# A nanobody against a DUF7153 domain-containing protein

The target is a DUF7153 domain-containing protein from Arthropoda.

Target sequence: MCNGAGYEEVASIIKPSLDDPIPNRTGYIISAFRVFPGEDREKLEKNWLTWTGARQVYASLPRHLGLRRLTFHKKLFPDGGITYVLMCECSALVQHVTEALVFVDHLRARCCGYTALYRPVDVF

Starting nanobody, numbered sequentially along the chain: EVQLVESGGGLVQTGDSLRLSCAASGSDLADSKVAWFRQAPGKQRELVARVMTDDDTYYADFAKVRFTISRDTAKQTVYLQMSSLRPEDTAVYYCAVIYRLQLYWGQGTQVTVSS

Backbone model:
Amino acid sequence: MCNGAGYEEVASIIKPSLDDPIPNRTGYIISAFRVFPGEDREKLEKNWLTWTGARQVYASLPRHLGLRRLTFHKKLFPDGGITYVLMCECSALVQHVTEALVFVDHLRARCCGYTALYRPVDVF
Amino acid sequence: EVQLVESGGGLVQTGDSLRLSCAASGSDLADSKVAWFRQAPGKQRELVARVMTDDDTYYADFAKVRFTISRDTAKQTVYLQMSSLRPEDTAVYYCAVIYRLQLYWGQGTQVTVSS
């Protein structure tokens, strides 16, 4: 999972209280982005909203999927490689998987990342 | 298995042009980020240029005017056209590809520019 094995949250624009219960229909849209060594400059990380597709998610994700948390994470690999992760927690994703997949296809077409849907017990 | 093989290096004189090629197999360059790096003796490997999957292109400052990166997805080949070569361009040039979240490197090709 993106929060194990050395991933660190770097930024967020939606983050509910940690005490809030996680709704039982919650799923995740997760985008991963590998970059070349030396591309992890401060300017890149400050502009994450633009190149990750986060702004598109925030502005255009269908509201009934229930975007609840949107966080940006970084991991350094031993070979010097760097992976960024955009994690979009959606409270009603499981109820609207087909619509979520359509949105994911739009992200895949416009972003240089690898995007998939997740829920606690399976991957779509 | 992804494999990258560079070619086109050699000994040239100041002011010459060279085109480096990188043949890619086991991947799809249309779905890849591609880059050229170089490493001069005693120095760290440095990014020369890279191309995103949507063809957005970045060049290091030393390369902006004199070098052009491109790819041919039909031939699955990445190119670096170098012009107005200088002795400080002497280095091993490496092709690099990011495909499905994995970073792959070629073995490198030597470019030597004499005065």
């Amino acid at each position: 999972m993106c929060n194990g094995a050395g991933y660190e949250e770097v930024a967020s624009i939606i983050k509910p209280s940690l005490d809030d219960p996680i709704p039982n229909r919650t799923g995740y849209i997760i985008s991963a982005f590998r970059v070349f060594p030396g591309e992890d400059r401060e300017k890149l990380e400050k502009n994450w909203l633009t190149w990750t597709g986060a702004r598109q998610v925030y502005a255009s994700l269908p509201r009934h999927l229930g975007l609840r948390r949107l966080t940006f994470h970084k991991k350094l690999f031993p070979d010097g490689g760097i992976t960024y992760v955009l994690m979009c927690e959606c409270s009603a994703l499981v109820q609207h998987v087909t619509e979520a997949l359509v949105f994911v296809d739009h992200l895949r077409a416009r972003c240089c990342g690898y995007t998939a849907l997740y829920r606690p017990v399976d991957v779509f | 298995e992804v494999q990258l093989v560079e070619s086109g290096g050699g000994l040239v004189q100041t002011g010459d042009s060279l085109r480096l090629s990188c043949a890619a197999s086991g991947s799809d360059l249309a779905d890849s980020k591609v880059a050229w790096f170089r490493q001069a003796p005693g120095k760290q490997r440095e990014l020369v240029a890279r191309v995103m999957t949507d063809d957005d292109t970045y060049y290091a400052d030393f390369a902006k005017v004199r070098f052009t990166i491109s790819r041919d997805t039909a031939k699955q080949t990445v190119y670096l056209q170098m012009s107005s070569l200088r002795p400080e361009d002497t280095a091993v040039y490496y092709c690099a590809v990011i495909y499905r979240l994995q970073l792959y490197w070629g073995q490198g090709t030597q470019v030597t520019v004499s005065s």

Every structure and outcome here reflects a computed prediction of the interface, and none is an experimental measurement.

## CDR3 and CDR1 around the target's Arg34 and Phe36

Trial 1 gives the binder phenylalanine in place of Leu101 and isoleucine in place of Leu103. Predicted binding is essentially unchanged, so the starting design remains the current lead. The larger ring at 101 trades the target's Tyr114 for packing against Phe33, Arg34 and Thr83, while Ile103 leaves target Phe36 and Pro37 for Arg34. Gains and losses may cancel.

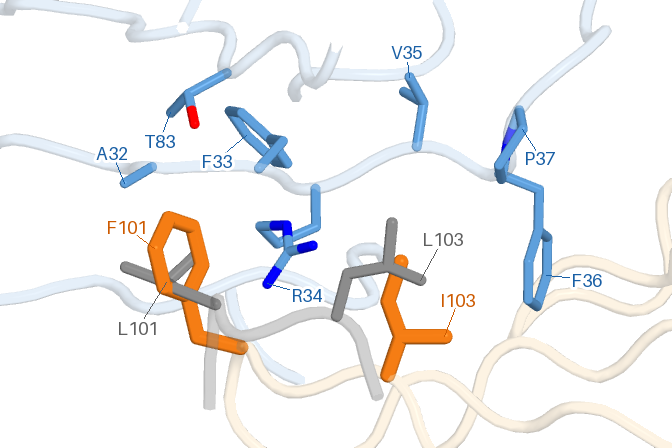
Phenylalanine in place of Leu101 and isoleucine in place of Leu103, with old side chains gray, new ones orange and target residues, including Phe33, Arg34 and Phe36, blue. In every panel, a dashed line is a polar contact in that particular model; the text counts only contacts that most of the models share.

Trial 2 puts threonine in place of Ala35 and isoleucine in place of Leu103. The modelled interface deteriorates sharply. Ala35 lies against target Phe36, where a branched side chain might not fit, but the variant cannot be placed reliably enough to tell.

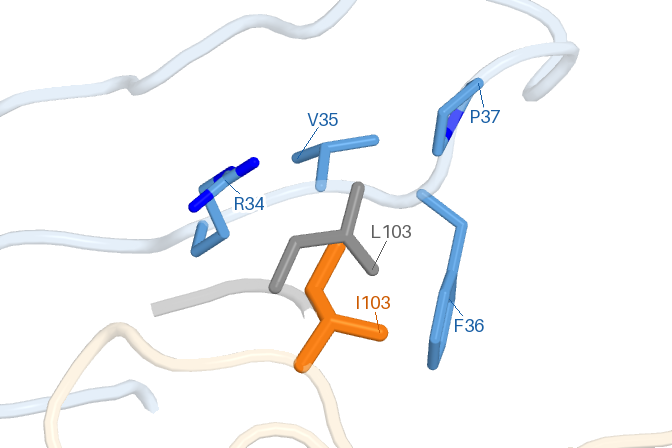
Isoleucine in place of Leu103, with target Arg34, Phe36 and Pro37.

Trial 3, with proline in place of Leu101 and alanine in place of Leu103, is predicted to bind worse. Proline, which has no backbone NH, loses the hydrogen bond to target Arg34 and the contact with Ala32. Alanine appears too short to cover the target's Phe36 and Pro37 as leucine does.

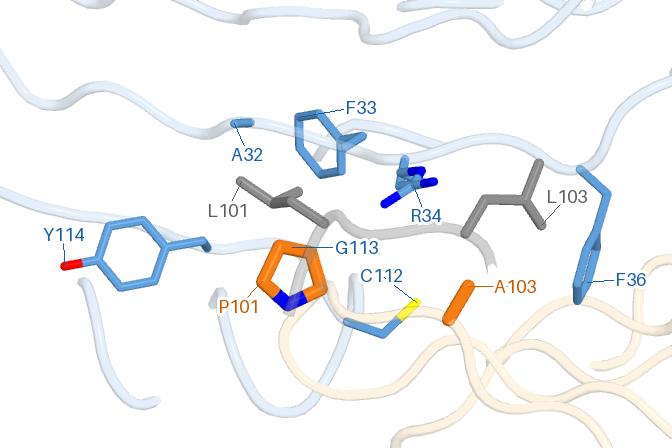
Proline in place of Leu101 and alanine in place of Leu103, with target Arg34, Phe36 and Tyr114.

Trial 4 puts tyrosine in place of Asp31 and arginine in place of Lys33. The modelled interface improves, and this becomes the current lead. Where Asp31 has no stable partner, Tyr31 rests against target Arg108. Arg33 keeps lysine's contacts with the target's Arg34 backbone and Phe36, and adds packing against Cys112 and a salt bridge to Glu39. Its broad, charged tip plausibly serves several partners at once, though either replacement could drive the gain.

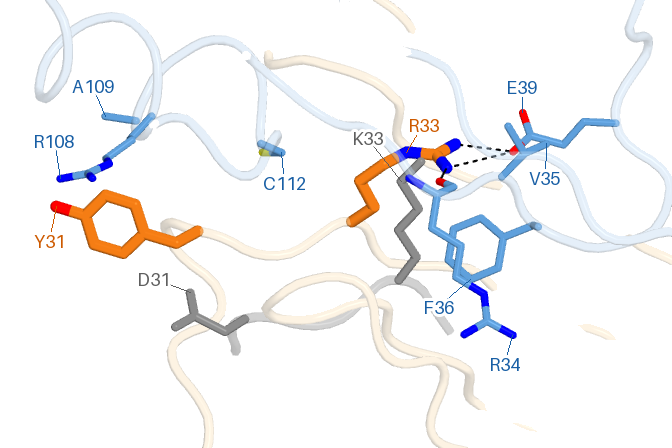
Tyrosine in place of Asp31 and arginine in place of Lys33, with target Phe36, Glu39, Arg108 and Cys112.

## The three loops, from the target's Trp51 to Tyr114

Trial 5 brings methionine in place of Val34 and phenylalanine in place of Leu101, a pair computed to be unfavorable. Either side chain at binder position 34 only grazes target Phe36. Phe101 reaches the target's Thr83 but gives up Tyr114 and the backbone hydrogen bond to Arg34, which may cost more than the new packing returns.

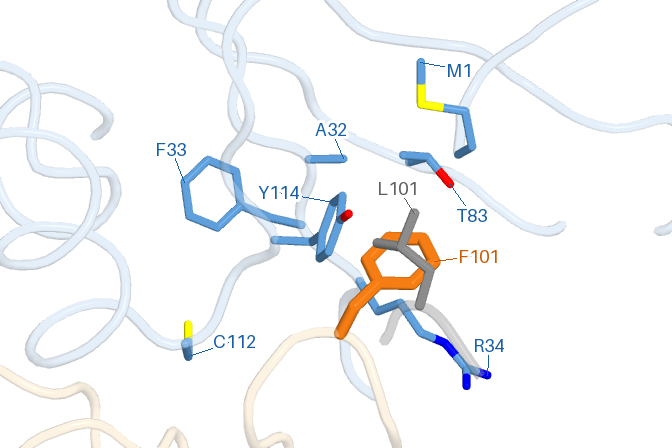
Phenylalanine in place of Leu101, with target Phe33, Arg34, Thr83 and Tyr114.

In trial 6, asparagine in place of Met52 and glycine in place of Asp55 are predicted to weaken binding. Methionine's hydrophobic contacts with target Leu44 and Trp51 disappear, and asparagine finds no substitute. Position 55 has no lasting contact either way, although glycine could loosen the loop.

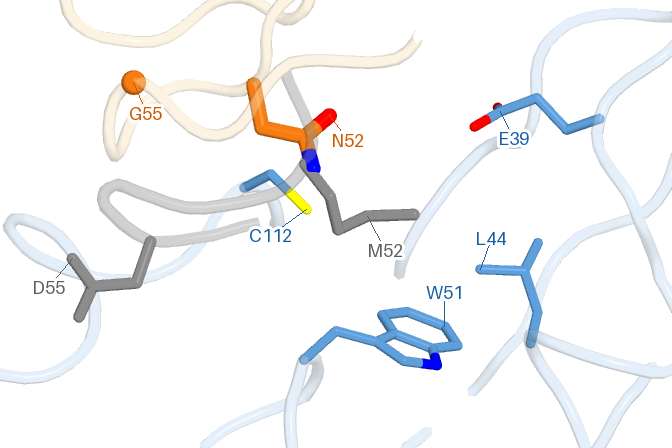
Asparagine in place of Met52 and glycine in place of Asp55, with target Leu44 and Trp51.

Trial 7 carries methionine in place of Arg33 and serine in place of Ala35, and is predicted to bind far worse. No dependable arrangement of the complex emerges. Methionine cannot form the salt bridge to target Glu39, and serine would set a hydroxyl beside target Phe36, so either could be responsible.

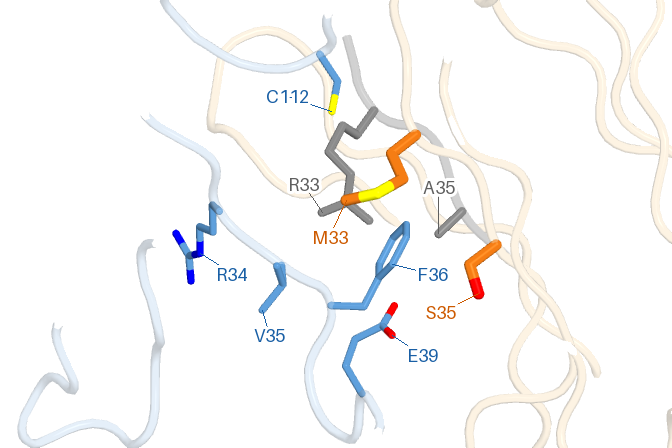
Methionine in place of Arg33 and serine in place of Ala35, with target Phe36, Glu39 and Cys112.

Trial 8 puts tyrosine in place of Arg100 and aspartate in place of Gln102. The modelled interface deteriorates. Target Tyr114 loses its packing with binder positions 100 and 101, a plausible cause, while position 102 still only brushes target Arg34.

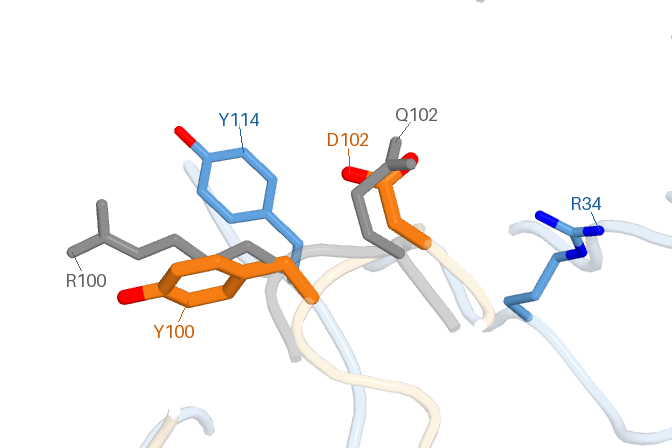
Tyrosine in place of Arg100 and aspartate in place of Gln102, with target Arg34 and Tyr114.

Trial 9, with valine in place of Ala35 and serine in place of Thr53, is computed to be strongly unfavorable. The binder's placement is too uncertain to assign new contacts. Since Thr53 only skims target Trp51 and Arg110, crowding of target Phe36 by valine is a reasonable guess.

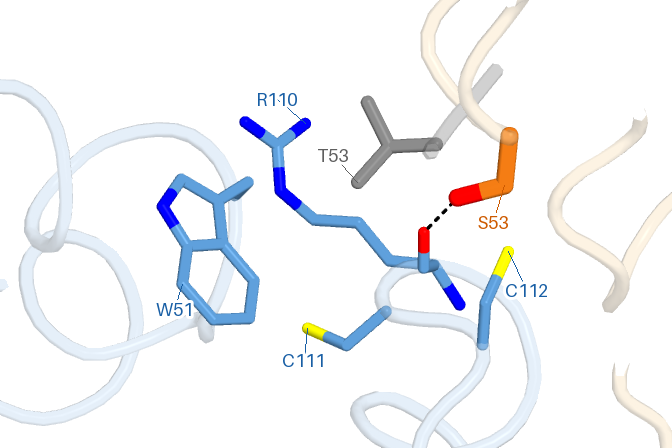
Serine in place of Thr53, with target Trp51 and Arg110.

Trial 10 puts arginine in place of Ser32 and valine in place of Ala35, and the design is predicted to bind worse. Arg32 hydrogen-bonds to the target's Cys111 backbone, and Val35 still meets target Phe36. However, the binder shifts, and its Arg50 leaves that ring and sits near the like-charged target Lys43. Every pair that replaces Ala35 has fared worse, suggesting a site with little spare room.

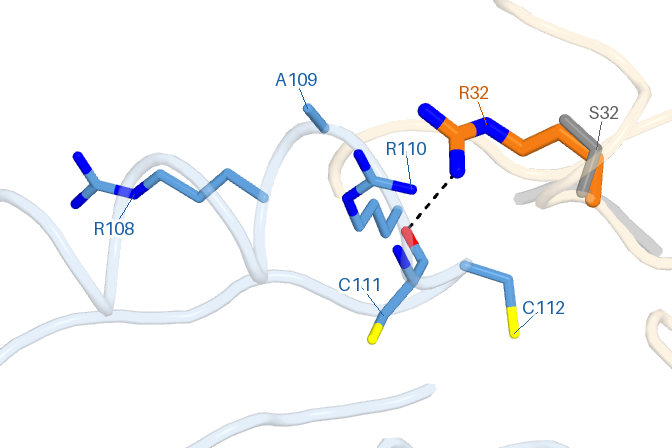
Arginine in place of Ser32, with target Arg110, Cys111 and Cys112 and the old binder overlaid on the new pose.

With isoleucine in place of Val34 and proline in place of Leu101, trial 11 sees the modelled interface deteriorate. Binder position 34 stays marginal. Pro101 retains target Tyr114 but loses Ala32, Phe33 and the hydrogen bond to Arg34, again suggesting a need for both bulk and a backbone NH.

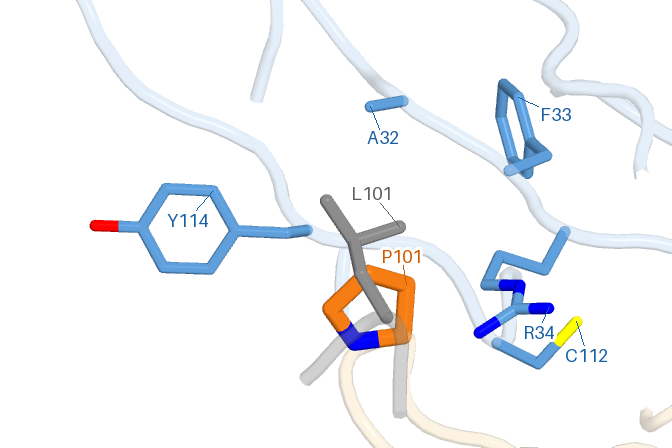
Proline in place of Leu101, with target Ala32, Phe33, Arg34 and Tyr114.

Trial 12 combines asparagine in place of Met52 with phenylalanine in place of Leu101. The pair is predicted to strengthen binding and is carried into the current lead. Phe101 keeps leucine's packing with target Ala32, Phe33 and Tyr114, extends it to Arg34, Thr83 and Gly113, and moves its backbone hydrogen bond from Arg34 to Cys112. Asn52 holds target Trp51 but not Leu44. New hydrogen bonds join the binder's Tyr31, Thr53 and Asp54 to target Cys112, Trp51 and Thr50, respectively.

Neither replacement brought a gain with its earlier partners. They may work together to seat the loops, or those partners may have masked a benefit.

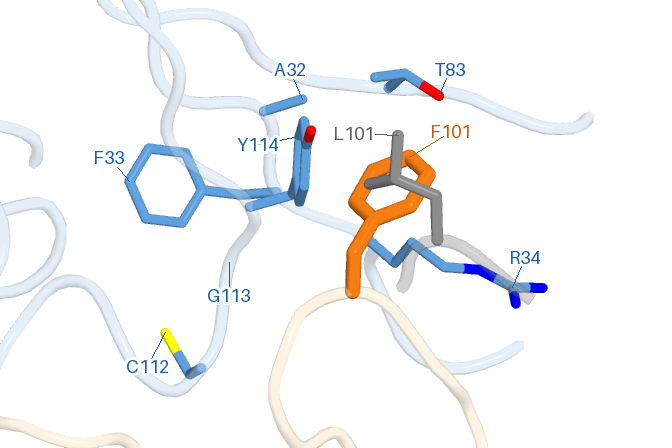
Phenylalanine in place of Leu101, with target Phe33, Thr83, Cys112, Gly113 and Tyr114.

## Around the target's Cys112 and Lys43

Trial 13 puts threonine in place of Tyr58 and isoleucine in place of Phe101, which is computed to be unfavorable. Thr58 loses tyrosine's contact with target Asp40, and Ile101 retains only target Ala32. The binder shifts and Tyr31 loses its backbone bond to target Cys112, so one or both of the removed rings may help hold the pose.

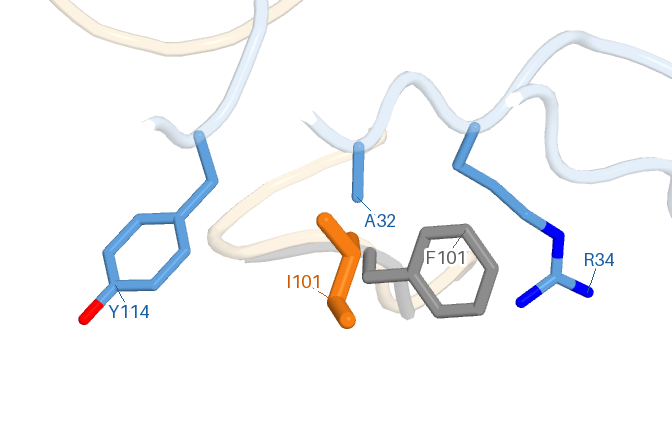
Isoleucine in place of Phe101, with target Ala32, Arg34 and Tyr114 and the old binder overlaid on the new pose.

Trial 14 has aspartate in place of Tyr31 and alanine in place of Ser32. The modelled interface deteriorates greatly. Aspartate keeps none of tyrosine's contacts with target Arg108, Cys111 and Cys112, and the binder moves, taking Asn52 off target Trp51. Ser32 has little contact to lose, making the missing tyrosine the likelier cause.

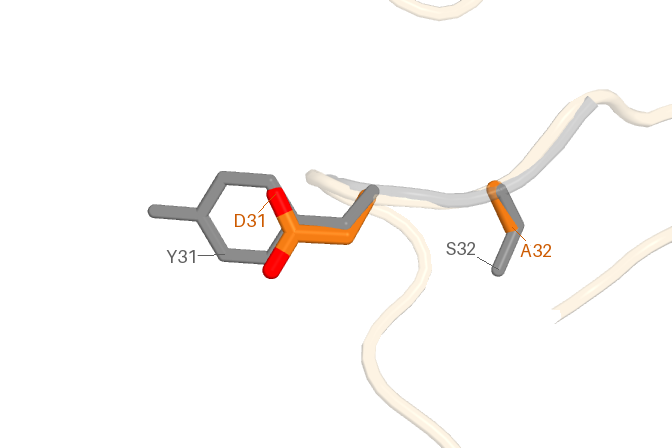
Aspartate in place of Tyr31 and alanine in place of Ser32, with the old binder overlaid on the new pose.

Trial 15, with phenylalanine in place of Leu29 and aspartate in place of Tyr31, is predicted to bind far worse. Position 29 has no regular partner in either design. Asp31 touches target Ala109 and Arg110 but forms no salt bridge with Arg108. This patch seems to suit a broad ring better than a complementary charge.

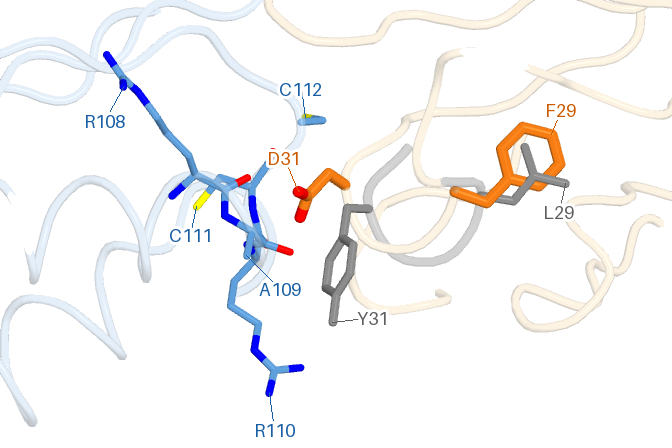
Phenylalanine in place of Leu29 and aspartate in place of Tyr31, with target Arg108 through Cys112.

In trial 16, serine in place of Arg100 and isoleucine in place of Phe101 are predicted to weaken binding greatly. Position 100 loses its backbone hydrogen bonds to target Cys111 and Cys112, and Ile101 again keeps only target Ala32. Tyr31's backbone bond goes too, suggesting that these main-chain pairings depend on side chains to position them.

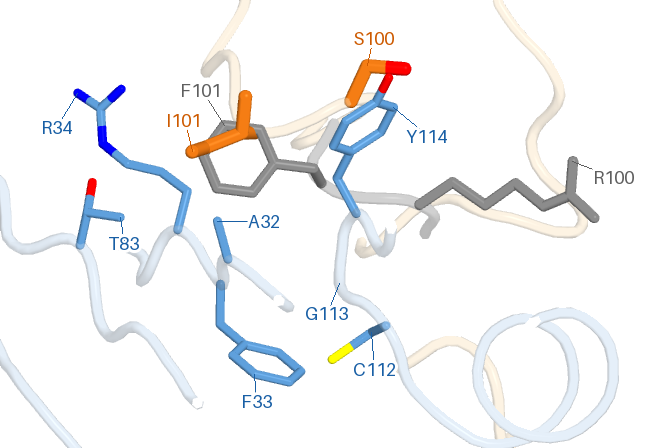
Serine in place of Arg100 and isoleucine in place of Phe101, with target Ala32, Cys112 and Tyr114.

Trial 17 puts arginine in place of Asp56 and leucine in place of Phe101. The modelled interface deteriorates. Reversing the charge removes the salt bridge to target Lys43. In a shifted pose, leucine returns to its smaller footprint and hydrogen-bonds to target Arg34 instead of Cys112. Both changes may contribute.

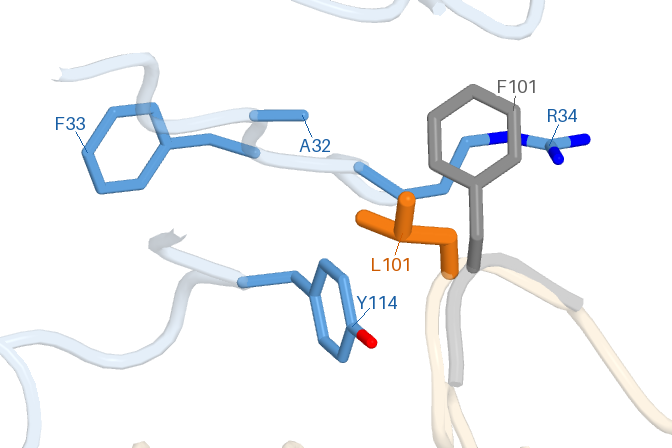
Leucine in place of Phe101, with target Ala32, Phe33, Arg34 and Tyr114 and the old binder overlaid on the new pose.

Trial 18 brings glutamine in place of Asp56 and serine in place of Thr57, a pair computed to be highly unfavorable. Target Lys43 loses both its salt bridge with Asp56 and its hydrogen bond to the Thr57 backbone. The binder shifts and sheds contacts with target Glu39, Trp51 and Cys112, so this stretch of CDR2 may anchor the wider interface.

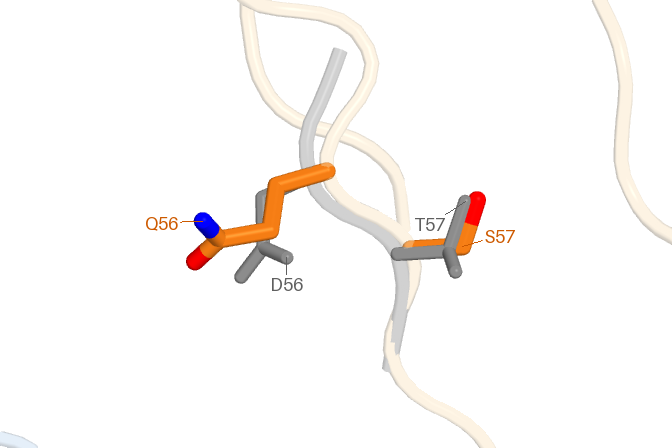
Glutamine in place of Asp56 and serine in place of Thr57, with the old binder overlaid on the new pose.

## The whole interface

The best design comes from trial 12 and differs from the start by Tyr31, Arg33, Asn52 and Phe101. It is predicted to bind far better than the starting nanobody, with moderate confidence in the modelled interface.

Final sequence: EVQLVESGGGLVQTGDSLRLSCAASGSDLAYSRVAWFRQAPGKQRELVARVNTDDDTYYADFAKVRFTISRDTAKQTVYLQMSSLRPEDTAVYYCAVIYRFQLYWGQGTQVTVSS

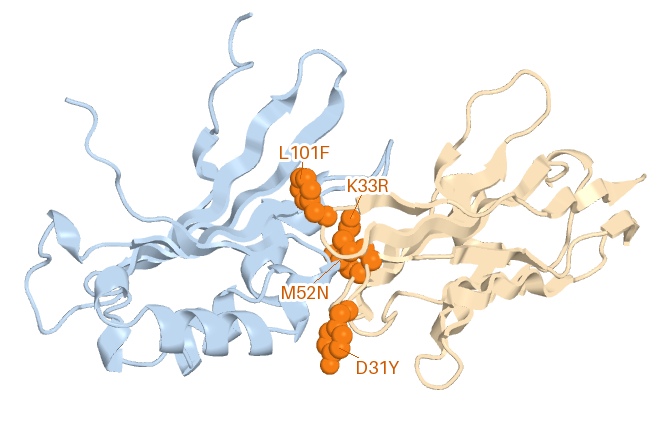
The final complex, with the target pale blue, the binder pale orange and side chains that differ from the start as orange spheres.

The predictions favor a binder that surrounds target Phe36 with a small Ala35 and hydrophobic Phe37, Ile98 and Leu103, while its Arg33 and Arg50 pair with target Glu39. They favor tyrosine at 31 against target Arg108 and, alongside Asn52, phenylalanine at 101 against target Phe33 and Tyr114. In that arrangement, binder positions 31, 100 and 101 all hydrogen-bond to the backbone of target Cys112. In CDR2, they favor an acidic Asp56, with Thr57 beside it, facing target Lys43.

Because replacements come in pairs, each single preference is an inference. With that caution, the predictions disfavor enlarging the binder's Ala35, removing the charge at 33 or 56, replacing Arg100, and placing aspartate at 31 or proline or isoleucine at 101.